# An antibody Fv against a DUF2158 domain protein

The binder covered a surface made of the target's N-terminal loop, a run of β-strand carrying both positive and negative charges, and a hydrophobic turn leading into the neighbouring strands. The target was a DUF2158 domain-containing protein from Pseudomonadota, possibly a single domain of it.

Target sequence: MGIRENFKVGSKVVLNSGGPVMTVKSVESTPLSVRYWCQWFAGKKLEQGQFPQDSLEPVPEAGE

Starting Fv: VH: QVQLVQSGAEVKKPGSSVKVSCKSSGGSIGNVVISWVRQAPGQGLDWMGGIIPGSDNIAYAQKFQGRVTISADIFSNTAYMELNSLTSEDTAVYFCARLELGPSGEVSYVWGQGTTVTVSS VL: QSALTQPPAVSGTPGQRVTISCSGSDSTIGDNSVNWYQQFPGTAPKLLIYSNNRRPSVVPDRFSGSKSGTSASLAISGLQSEDEAEYYCAAVDDSLQDEVFGGGTQLTVL

A model of the two together, with the target as the first chain:
């Protein structure tokens, strides 16, 4: 079972545990792992962090 | 700044094995990807496999499956690649590389200097 | 035949803009991020572009990358003699679960 990129640059994602909607800025992909550099606003402050693929899920669509 | 220093050049006979080391200075290898890439004379780059040492997660390129063993020792901060059943087609420069994260989240790969392995009878 | 196809050579004159193409498939460039590497003779490769179009801070902004469909492109503007090198594209190939490199493109600055 291989690892593949679930999200693209520009995708909206959220941590599996919840929290703010984040935007994927860049993707680091190898056959062993996929990691995402994400940005989000905490109020007016731009925050960023790197997250492994398994910690992220897509943002639910508004109006489902 | 992280550096990768590889073991010295090797001359090997067909049928033998070679084990190349890749020592990281300036940062632990435990939670990074260490990749192995080789380049035959006048040829392009050829991915061999990689390891995440802390999780012992290892991947091998299909071309080398069964002949290559990749390992690491976190205490010595060193990764290893061993290639068995050598032929003259394995004459190449062997590189290791690791992911380097900058302070603003930019990405770069840090590469070792390369290890020349010559296979001749 | 490489899973990623690059022209074997391109050339340009100082000050010009050159592009280097990289053609793949859905399982490579289509579904996965593209990196570009620069390599001078006798040295290790150097990451030039990652995540299709991102540039490490040490790389001059005259280098840029793009991706469309199953193809990627590296552009070098304001070409300099120091840019004469071999250039490789790379991506994960989902069908193999390997990282694959293009065959390389030798850039000559005339």
């Amino acid at each position: 079972m291989g690892i593949r990129e679930n999200f693209k640059v520009g995708s909206k994602v959220v941590l599996n545990s919840g929290g703010p909607v984040m935007t994927v800025k860049s993707v680091e992909s190898t056959p062993l792992s996929v990691r995402y550099w994400c940005q989000w606003f905490a109020g007016k402050k731009l925050e960023q962090g790197q997250f492994p693929q398994d910690s992220l899920e897509p943002v639910p669509e508004a109006g489902e | 700044q992280v550096q990768l220093v590889q073991s010295g050049a090797e001359v090997k006979k067909p049928g033998s094995s070679v084990k190349v080391s890749c020592k990281s200075s300036g940062g632990s290898i435990g939670n990074v990807v260490i990749s192995w890439v080789r380049q035959a004379p006048g040829q392009g780059l050829d991915w061999m496999g990689g390891i995440i040492p802390g999780s012992d997660n290892i991947a091998y390129a299909q071309k080398f499956q069964g002949r290559v063993t990749i390992s690491a020792d976190i205490f010595s901060n060193t990764a290893y690649m061993e290639l068995n059943s050598l032929t003259s087609e394995d004459t190449a420069v062997y590189f290791c590389a690791r992911l380097e994260l900058g302070p603003s989240g930019e990405v770069s790969y840090v590469w070792g200097q390369g290890t020349t392995v010559t296979v001749s009878s | 035949q490489s899973a990623l196809t690059q022209p074997p050579a391109v050339s340009g004159t100082p000050g010009q803009r050159v592009t280097i193409s990289c053609s793949g498939s859905d399982s490579t460039i289509g579904d996965n991020s593209v990196n570009w590497y620069q390599q001078f003779p006798g040295t290790a490769p150097k990451l030039l572009i990652y995540s299709n179009n991102r540039r490490p801070s040490v790389v001059p902004d005259r280098f840029s990358g793009s991706k469309s469909g199953t193809s990627a492109s590296l552009a070098i503007s304001g070409l300099q003699s120091e840019d004469e090198a071999e250039y490789y594209c790379a991506a994960v190939d989902d069908s193999l679960q390997d990282e694959v490199f293009g065959g390389g493109t030798q850039l000559t600055v005339l």

Residues were numbered sequentially along each chain, not by an antibody scheme. All structures and binding effects came from computer modelling, and none was measured. Each variant was compared with the parent sequence, meaning the best design up to that point.

## The CDR3 loops and the target's N-terminus

The first variant carried light-chain D94W, replacing a CDR-L3 aspartate that lay against target R4 and formed a salt bridge with it. Its predicted binding surpassed that of the starting design, and it became the parent sequence. The tryptophan covered target M1 and R4, and its backbone hydrogen-bonded to that of target G2, as did the backbone of light-chain L96. A broad ring and backbone pairing probably held this loop better than the exposed charge pair had.

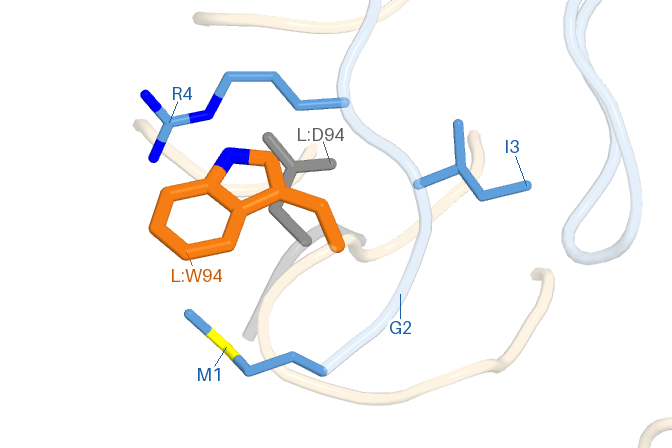
Light-chain D94W beside target M1, G2, I3 and R4, with the old side chain in gray, the new one in orange and target residues in blue. Here and below, any dashes link polar atoms that lie close in one sampled model; some don't hold up in repeat predictions, and the text doesn't count them.

Heavy-chain G105V was built at a CDR-H3 glycine that only grazed target W37. The variant was predicted to bind neither more strongly nor more weakly, and was set aside. The valine also stayed at the fringe of W37. Heavy-chain L101 gained contact with target R35 while contacts with target M1, E28 and T30 were lost elsewhere, perhaps an even trade.

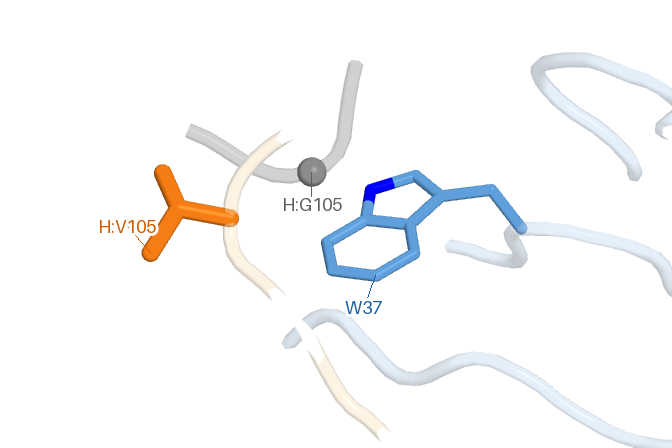
Heavy-chain G105V near target W37.

Heavy-chain P103S was paired with light-chain E99Q. The CDR-H3 proline had no consistent target contact, and the CDR-L3 glutamate rested on target P31. Together, the mutations appeared to favor binding in the model, and both entered the parent sequence. The serine just reached target Q48 and the glutamine stayed on P31, so the contacts explained little. Removing a charge beside a nonpolar ring may have helped, as may freeing the loop from proline.

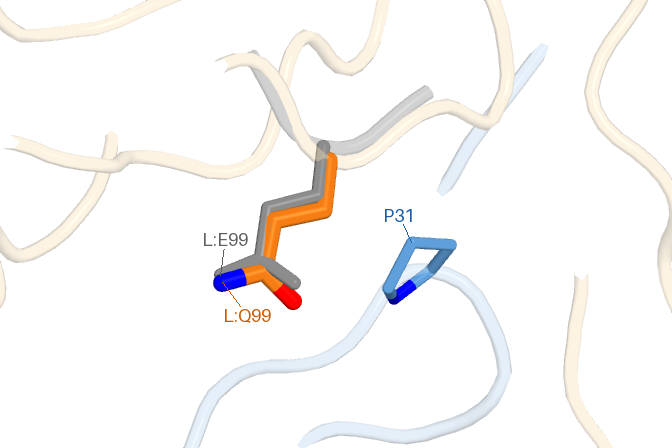
Light-chain E99Q beside target P31.

Heavy-chain L101F and light-chain S33T came next. The CDR-H3 leucine touched target Q50, and the CDR-L1 serine hydrogen-bonded to target E5 through both backbone and side chain. With these in place, the binder was predicted to roughly match the parent sequence, which was retained. The phenylalanine spread across target E28, R35 and Q50, while the threonine preserved the E5 bonds and reached target V27. A lost bond between light-chain N32 and the E5 backbone, and the approach of light-chain R54 to the like-charged target K25, may have offset these gains.

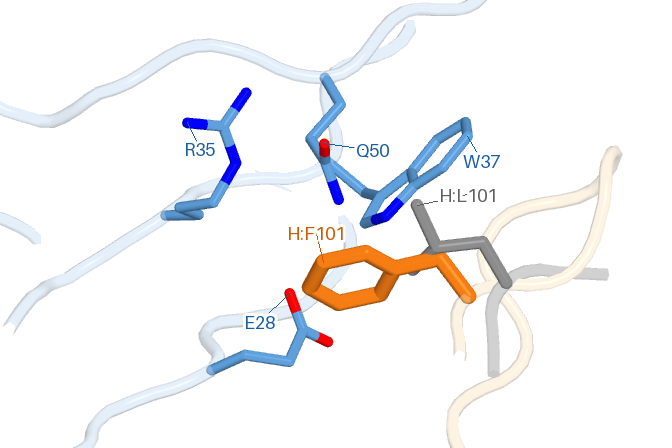
Heavy-chain L101F among target E28, R35, W37 and Q50.

## Target E5, the strand face and the P31 turn

Light-chain S33E and W94Y altered the serine bonded to target E5 and the tryptophan lying over target M1 and R4. Predicted affinity fell sharply, and the variant was dropped. The model could not place it reliably, so no new contacts could be read. The glutamate was the likelier cause, since it would replace a hydrogen-bond donor with a negative charge facing E5, but the mutations were not tested separately.

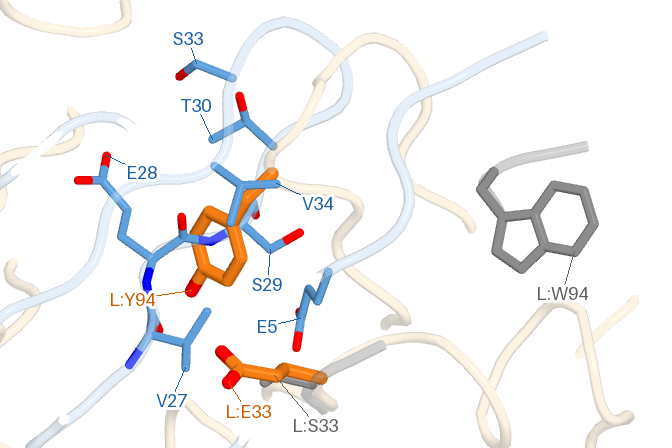
Light-chain W94Y and S33E overlaid on the parent pose, with target E5, V27, E28, S29 and T30.

Heavy-chain L101I was combined with light-chain N32I. The leucine touched target Q50, and the CDR-L1 asparagine lay against target E5 and bonded to its backbone. Modelled binding exceeded that of the parent sequence, and both mutations were carried forward. Heavy-chain I101 reached target R35 and W37 as well as Q50, while light-chain I32 stayed against E5 without the hydrogen bond. Heavy-chain Y109 and light-chain N35 gained bonds to target E28, and light-chain D31 lost a salt bridge to target R4. Better nonpolar coverage plausibly contributed, though neither isoleucine could be credited alone.

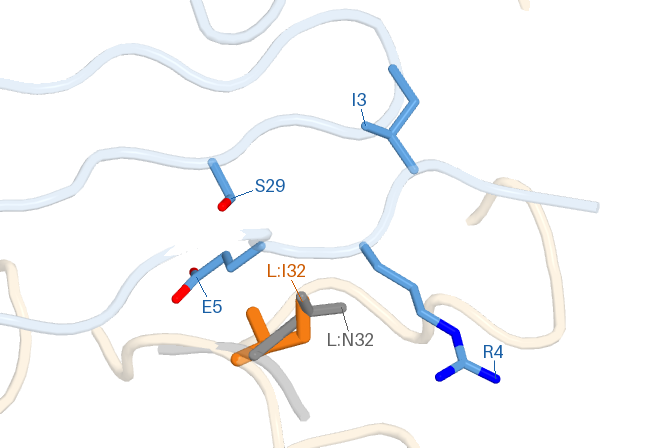
Light-chain N32I beside target I3, R4, E5 and S29.

Light-chain V92L was made at a CDR-L3 valine nestled against target S29, T30 and P31. The variant was predicted to be a much weaker binder and was discarded. No dependable bound structure emerged. Because this was a single mutation, it suggested a tight space against the turn, suited to compact valine but not to the longer leucine.

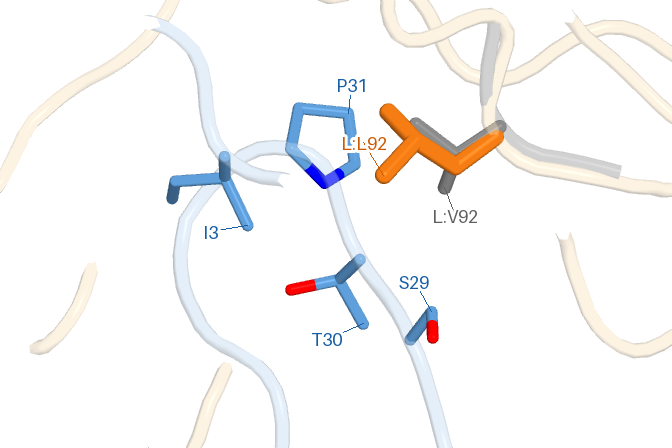
Light-chain V92L beside target I3, S29, T30 and P31.

Heavy-chain I101Y and light-chain S33G changed the isoleucine on target R35, W37 and Q50 and the serine bonded to target E5. As a pair, they appeared to strongly disfavor predicted binding and were not kept. The binding geometry became uncertain. Glycine would remove the hydroxyl that bonded to E5 and loosen the loop. Phenylalanine had fitted at heavy-chain 101, so ring size alone seemed an unlikely cause, although tyrosine's hydroxyl could have been awkward there.

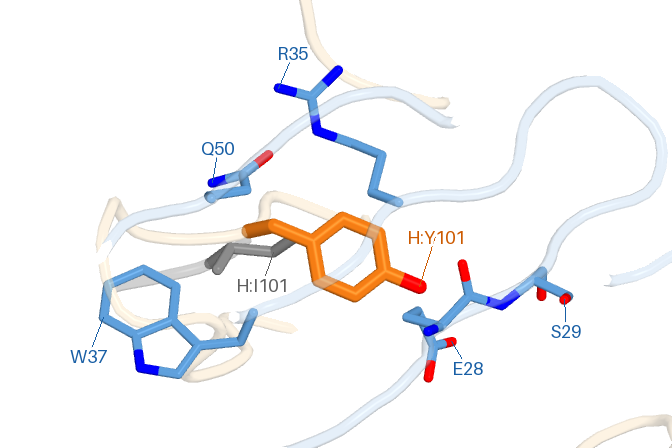
Heavy-chain I101Y overlaid on the parent pose, with target E28, R35, W37 and Q50.

## The rim, from the N-terminal loop to K25 and L32

Light-chain R54K and W94D were introduced together. The CDR-L2 arginine lay against target K25 and S26, close to the lysine's positive charge, and the tryptophan covered target M1 and R4 while pairing with the G2 backbone. With these changes, the binder was predicted to fall far short of the parent sequence, which stood. Its position on the target was unresolved. Lysine left the like-charge pairing in place, and aspartate gave up the tryptophan's broad surface. The starting design had docked with that aspartate, however, so its return was probably not the whole explanation.

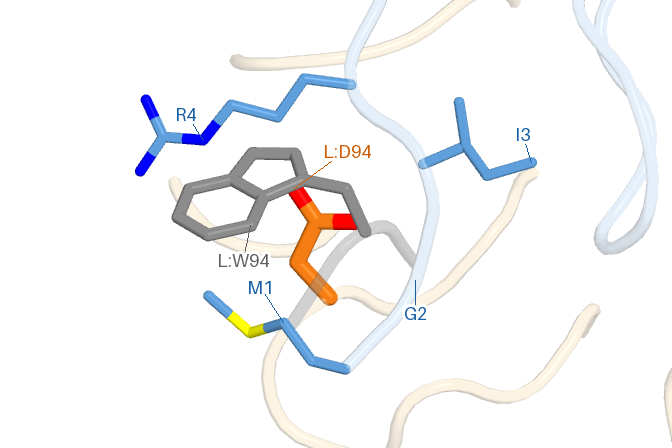
Light-chain W94D overlaid on the parent pose, with target M1, G2, I3 and R4.

Light-chain W94Y, L96H and Q99F all lay in CDR-L3, where the tryptophan covered target M1 and R4, the leucine skimmed target G2, and the glutamine met target P31. Computed affinity fell, and the mutations were left behind. The tyrosine kept the G2 backbone bond and hydrogen-bonded to R4, but no longer covered M1. The histidine remained peripheral and the phenylalanine stayed on P31. Reduced coverage of M1 may have mattered, as may the loss of the heavy-chain Y109 and light-chain N35 bonds to target E28. That a tyrosine could dock here strengthened the earlier suspicion of light-chain S33E.

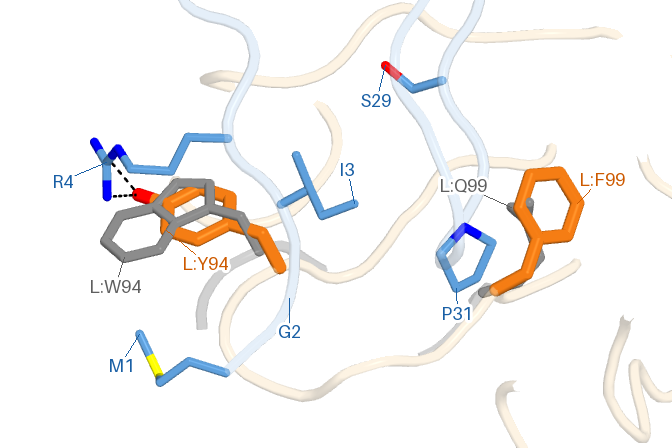
Light-chain W94Y and Q99F with target M1, G2, R4 and P31.

Heavy-chain I51V accompanied light-chain S51L. The CDR-H2 isoleucine had only glancing contact with target L32, whereas the CDR-L2 serine touched target S26 and bonded to the backbone of target V27. Predicted binding trailed that of the parent sequence, so neither mutation was adopted. The valine remained marginal, and the leucine touched target V9, S26 and V27 but could not supply the hydrogen bond. Several contacts with target E28 also disappeared, despite new backbone bonds to target K25 and R35. The strand edge probably preferred a polar partner at light-chain 51.

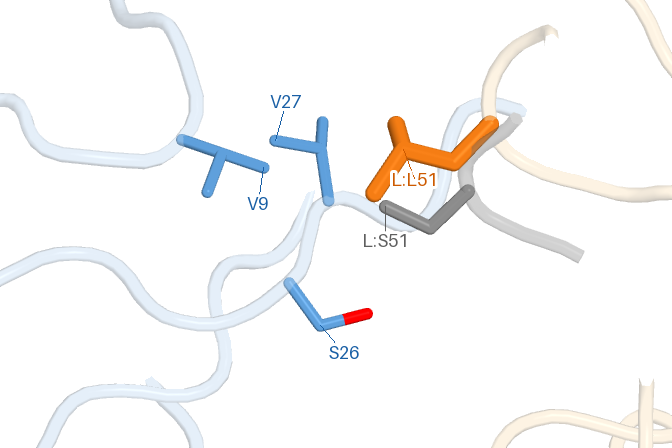
Light-chain S51L beside target V9, S26 and V27.

Heavy-chain I52W and I101F were built together with light-chain S95R. The old residues respectively touched target L32, covered target R35, W37 and Q50, and brushed target M1 and G2. The variant was modelled as about as strong a binder as the parent sequence, which stayed unchanged. The phenylalanine added target E28 to its contacts and the arginine remained peripheral. The tryptophan shifted from L32 to target S33, and heavy-chain N57 lost its bond to the L32 backbone. Gains on the strand face may have been cancelled at the turn.

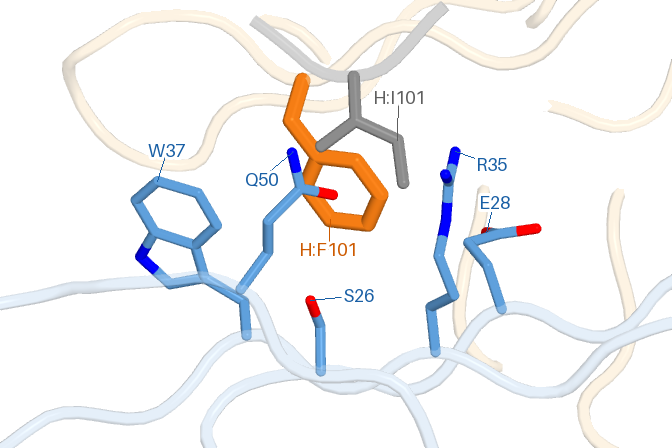
Heavy-chain I101F among target S26, E28, R35, W37 and Q50.

Heavy-chain S104Y was tested with light-chain R54K and W94D. The CDR-H3 serine lay at the margin of target W37 and Q48, the arginine against target K25 and S26, and the tryptophan over the target's N-terminus. The combination appeared strongly unfavorable for predicted binding and was rejected. It yielded no trustworthy complex. The light-chain pair had already behaved this way, so little could be learned about the tyrosine except that it did not compensate.

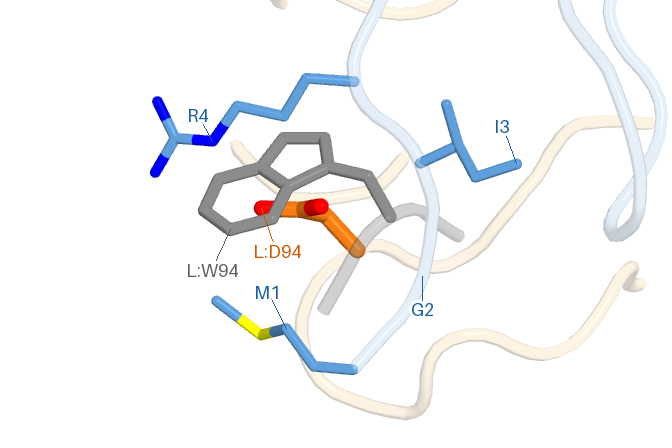
Light-chain W94D overlaid on the parent pose, near target M1, G2, I3 and R4.

## The strand around target V27 and E28

Heavy-chain S104F and V107I were joined by light-chain S33P. The heavy-chain serine grazed target W37 and Q48, the CDR-H3 valine touched target E28, and the light-chain serine bonded to target E5. With these in place, the binder was expected to greatly underperform the parent sequence, and it went no further. The model settled on no clear arrangement. Proline has neither a backbone NH nor a hydroxyl to donate to E5, which made it the leading suspect, though the bulkier heavy-chain residues could also have interfered.

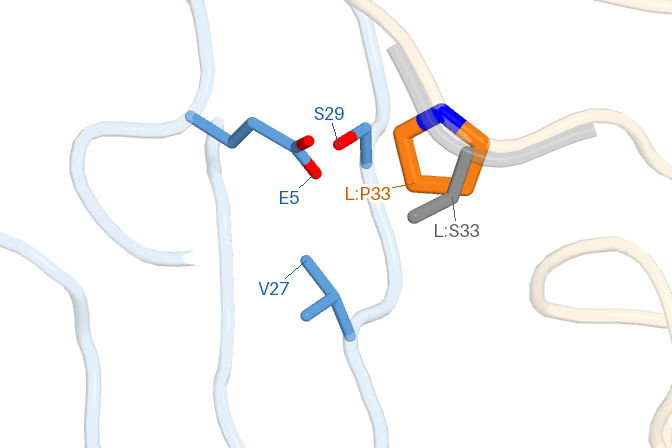
Light-chain S33P beside target E5, V27 and S29.

Light-chain Y50F removed the hydroxyl from a framework tyrosine on the outskirts of target S26 and E28. Predicted affinity held about steady, and the tyrosine was retained. The phenylalanine was equally peripheral, suggesting that the hydroxyl contributed little. The bonds from heavy-chain Y109 to target E28 and from heavy-chain N57 to target L32 vanished without evident cost, so neither seemed essential.

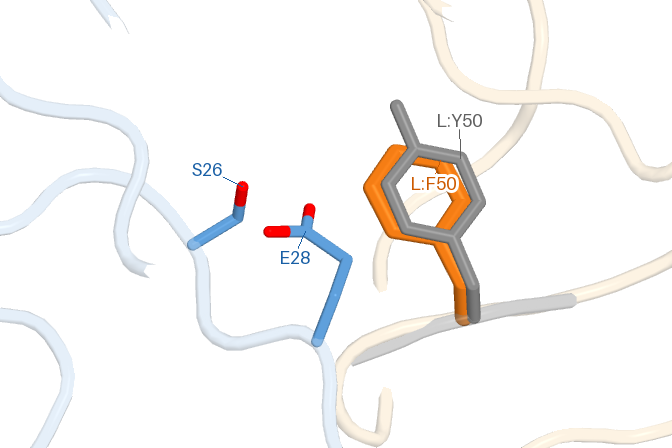
Light-chain Y50F near target S26 and E28.

Heavy-chain I52L and V107D were combined with light-chain S51Y. The isoleucine touched target L32, the valine touched target E28, and the serine met target S26 and bonded to the V27 backbone. Computed binding lagged far behind that of the parent sequence, and the variant was abandoned. Without a reliable structure, the cause remained open. The aspartate would put a negative charge beside E28, and the tyrosine might be too long to reproduce serine's bond to the strand.

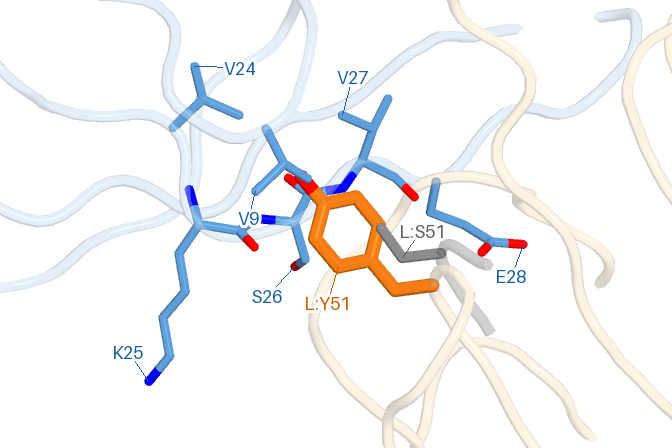
Light-chain S51Y overlaid on the parent pose, with target V9, K25, S26, V27 and E28.

Heavy-chain I101F and S104I were built with light-chain S51N. The isoleucine covered target R35, W37 and Q50, the heavy-chain serine skirted target W37 and Q48, and the light-chain serine bonded to the target V27 backbone. The variant was predicted to be the stronger binder and became the parent sequence. The phenylalanine now spanned target S26, V27, E28, R35, Y36, W37 and Q50. The backbones of heavy-chain I104, G105 and N31 bonded to target K25, S26 and R35, respectively, while several other E28 contacts were lost. The asparagine reached target V9 and, unlike leucine, preserved the V27 bond. Phenylalanine had brought no net gain in earlier combinations, so the benefit probably depended on its partners, perhaps through a reseating of CDR-H3 along the strand.

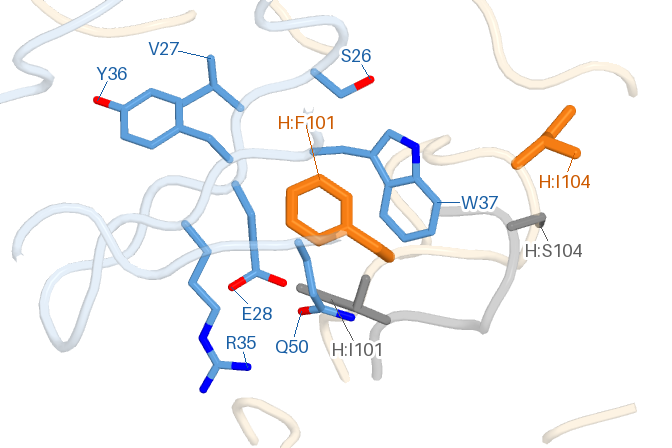
Heavy-chain I101F and S104I with target S26, V27, E28, R35, Y36, W37 and Q50.

Heavy-chain V107I and light-chain S33P changed a valine that now only skimmed target V27 and the serine still bonded to target E5. Taken together, they appeared to weaken predicted binding severely, and the parent sequence was kept. The complex could not be modelled with confidence. Loss of the E5 bonds was again the simplest explanation, although these mutations were never tried apart.

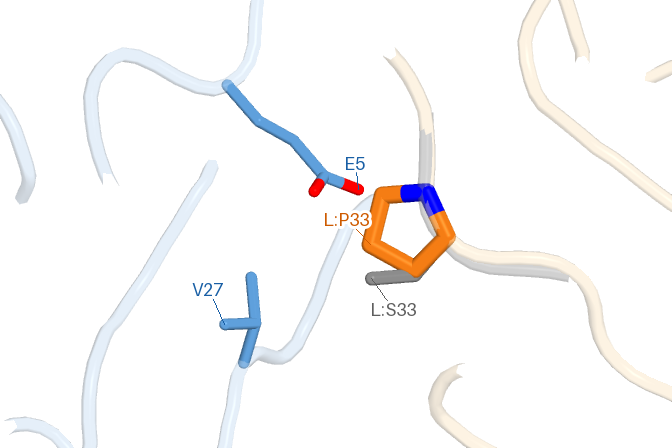
Light-chain S33P overlaid on the parent pose, with target E5 and V27.

## What the target favored

The best design carried heavy-chain L101F, P103S and S104I with light-chain N32I, S51N, D94W and E99Q. It was predicted to bind far better than the starting Fv, with a confidently modelled interface.

Final Fv: VH: QVQLVQSGAEVKKPGSSVKVSCKSSGGSIGNVVISWVRQAPGQGLDWMGGIIPGSDNIAYAQKFQGRVTISADIFSNTAYMELNSLTSEDTAVYFCARLEFGSIGEVSYVWGQGTTVTVSS VL: QSALTQPPAVSGTPGQRVTISCSGSDSTIGDISVNWYQQFPGTAPKLLIYNNNRRPSVVPDRFSGSKSGTSASLAISGLQSEDEAEYYCAAVDWSLQDQVFGGGTQLTVL

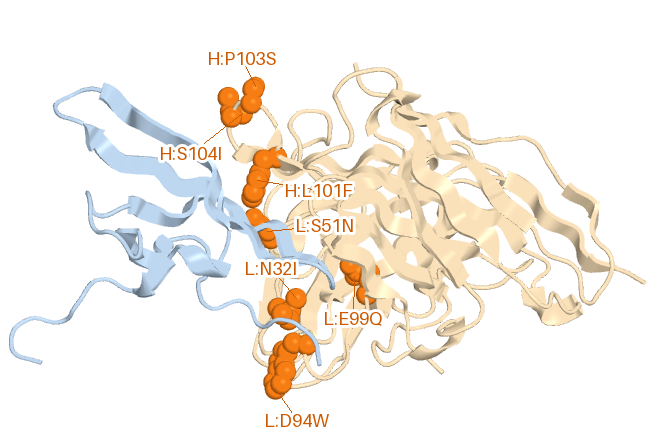
The whole final complex, with the target in pale blue, the binder in pale orange and side chains that differ from the start as orange spheres.

At the target's N-terminal loop, the predictions favored tryptophan at light-chain 94, lying against R4 and pairing with the G2 backbone, and a small hydroxyl residue at light-chain 33 to bond with E5. At the target's T30–L32 turn, they favored compact valine at light-chain 92, with nonpolar support from heavy-chain V33, W47, I52 and A59. Along the target's strands, they favored a hydrophobic residue at heavy-chain 101, best as phenylalanine alongside heavy-chain I104 and light-chain N51, and a small polar side chain at light-chain 51 to bond with the V27 backbone. Isoleucine at light-chain 32 and neutral glutamine at light-chain 99 also belonged to favored combinations.

The clearest change to avoid was lengthening light-chain V92 to leucine. With less certainty, because they came in combinations, the predictions also disfavored glutamate, glycine or proline at light-chain 33, leucine or tyrosine at light-chain 51, the light-chain R54K and W94D pair, and acidic side chains facing target E5 or E28.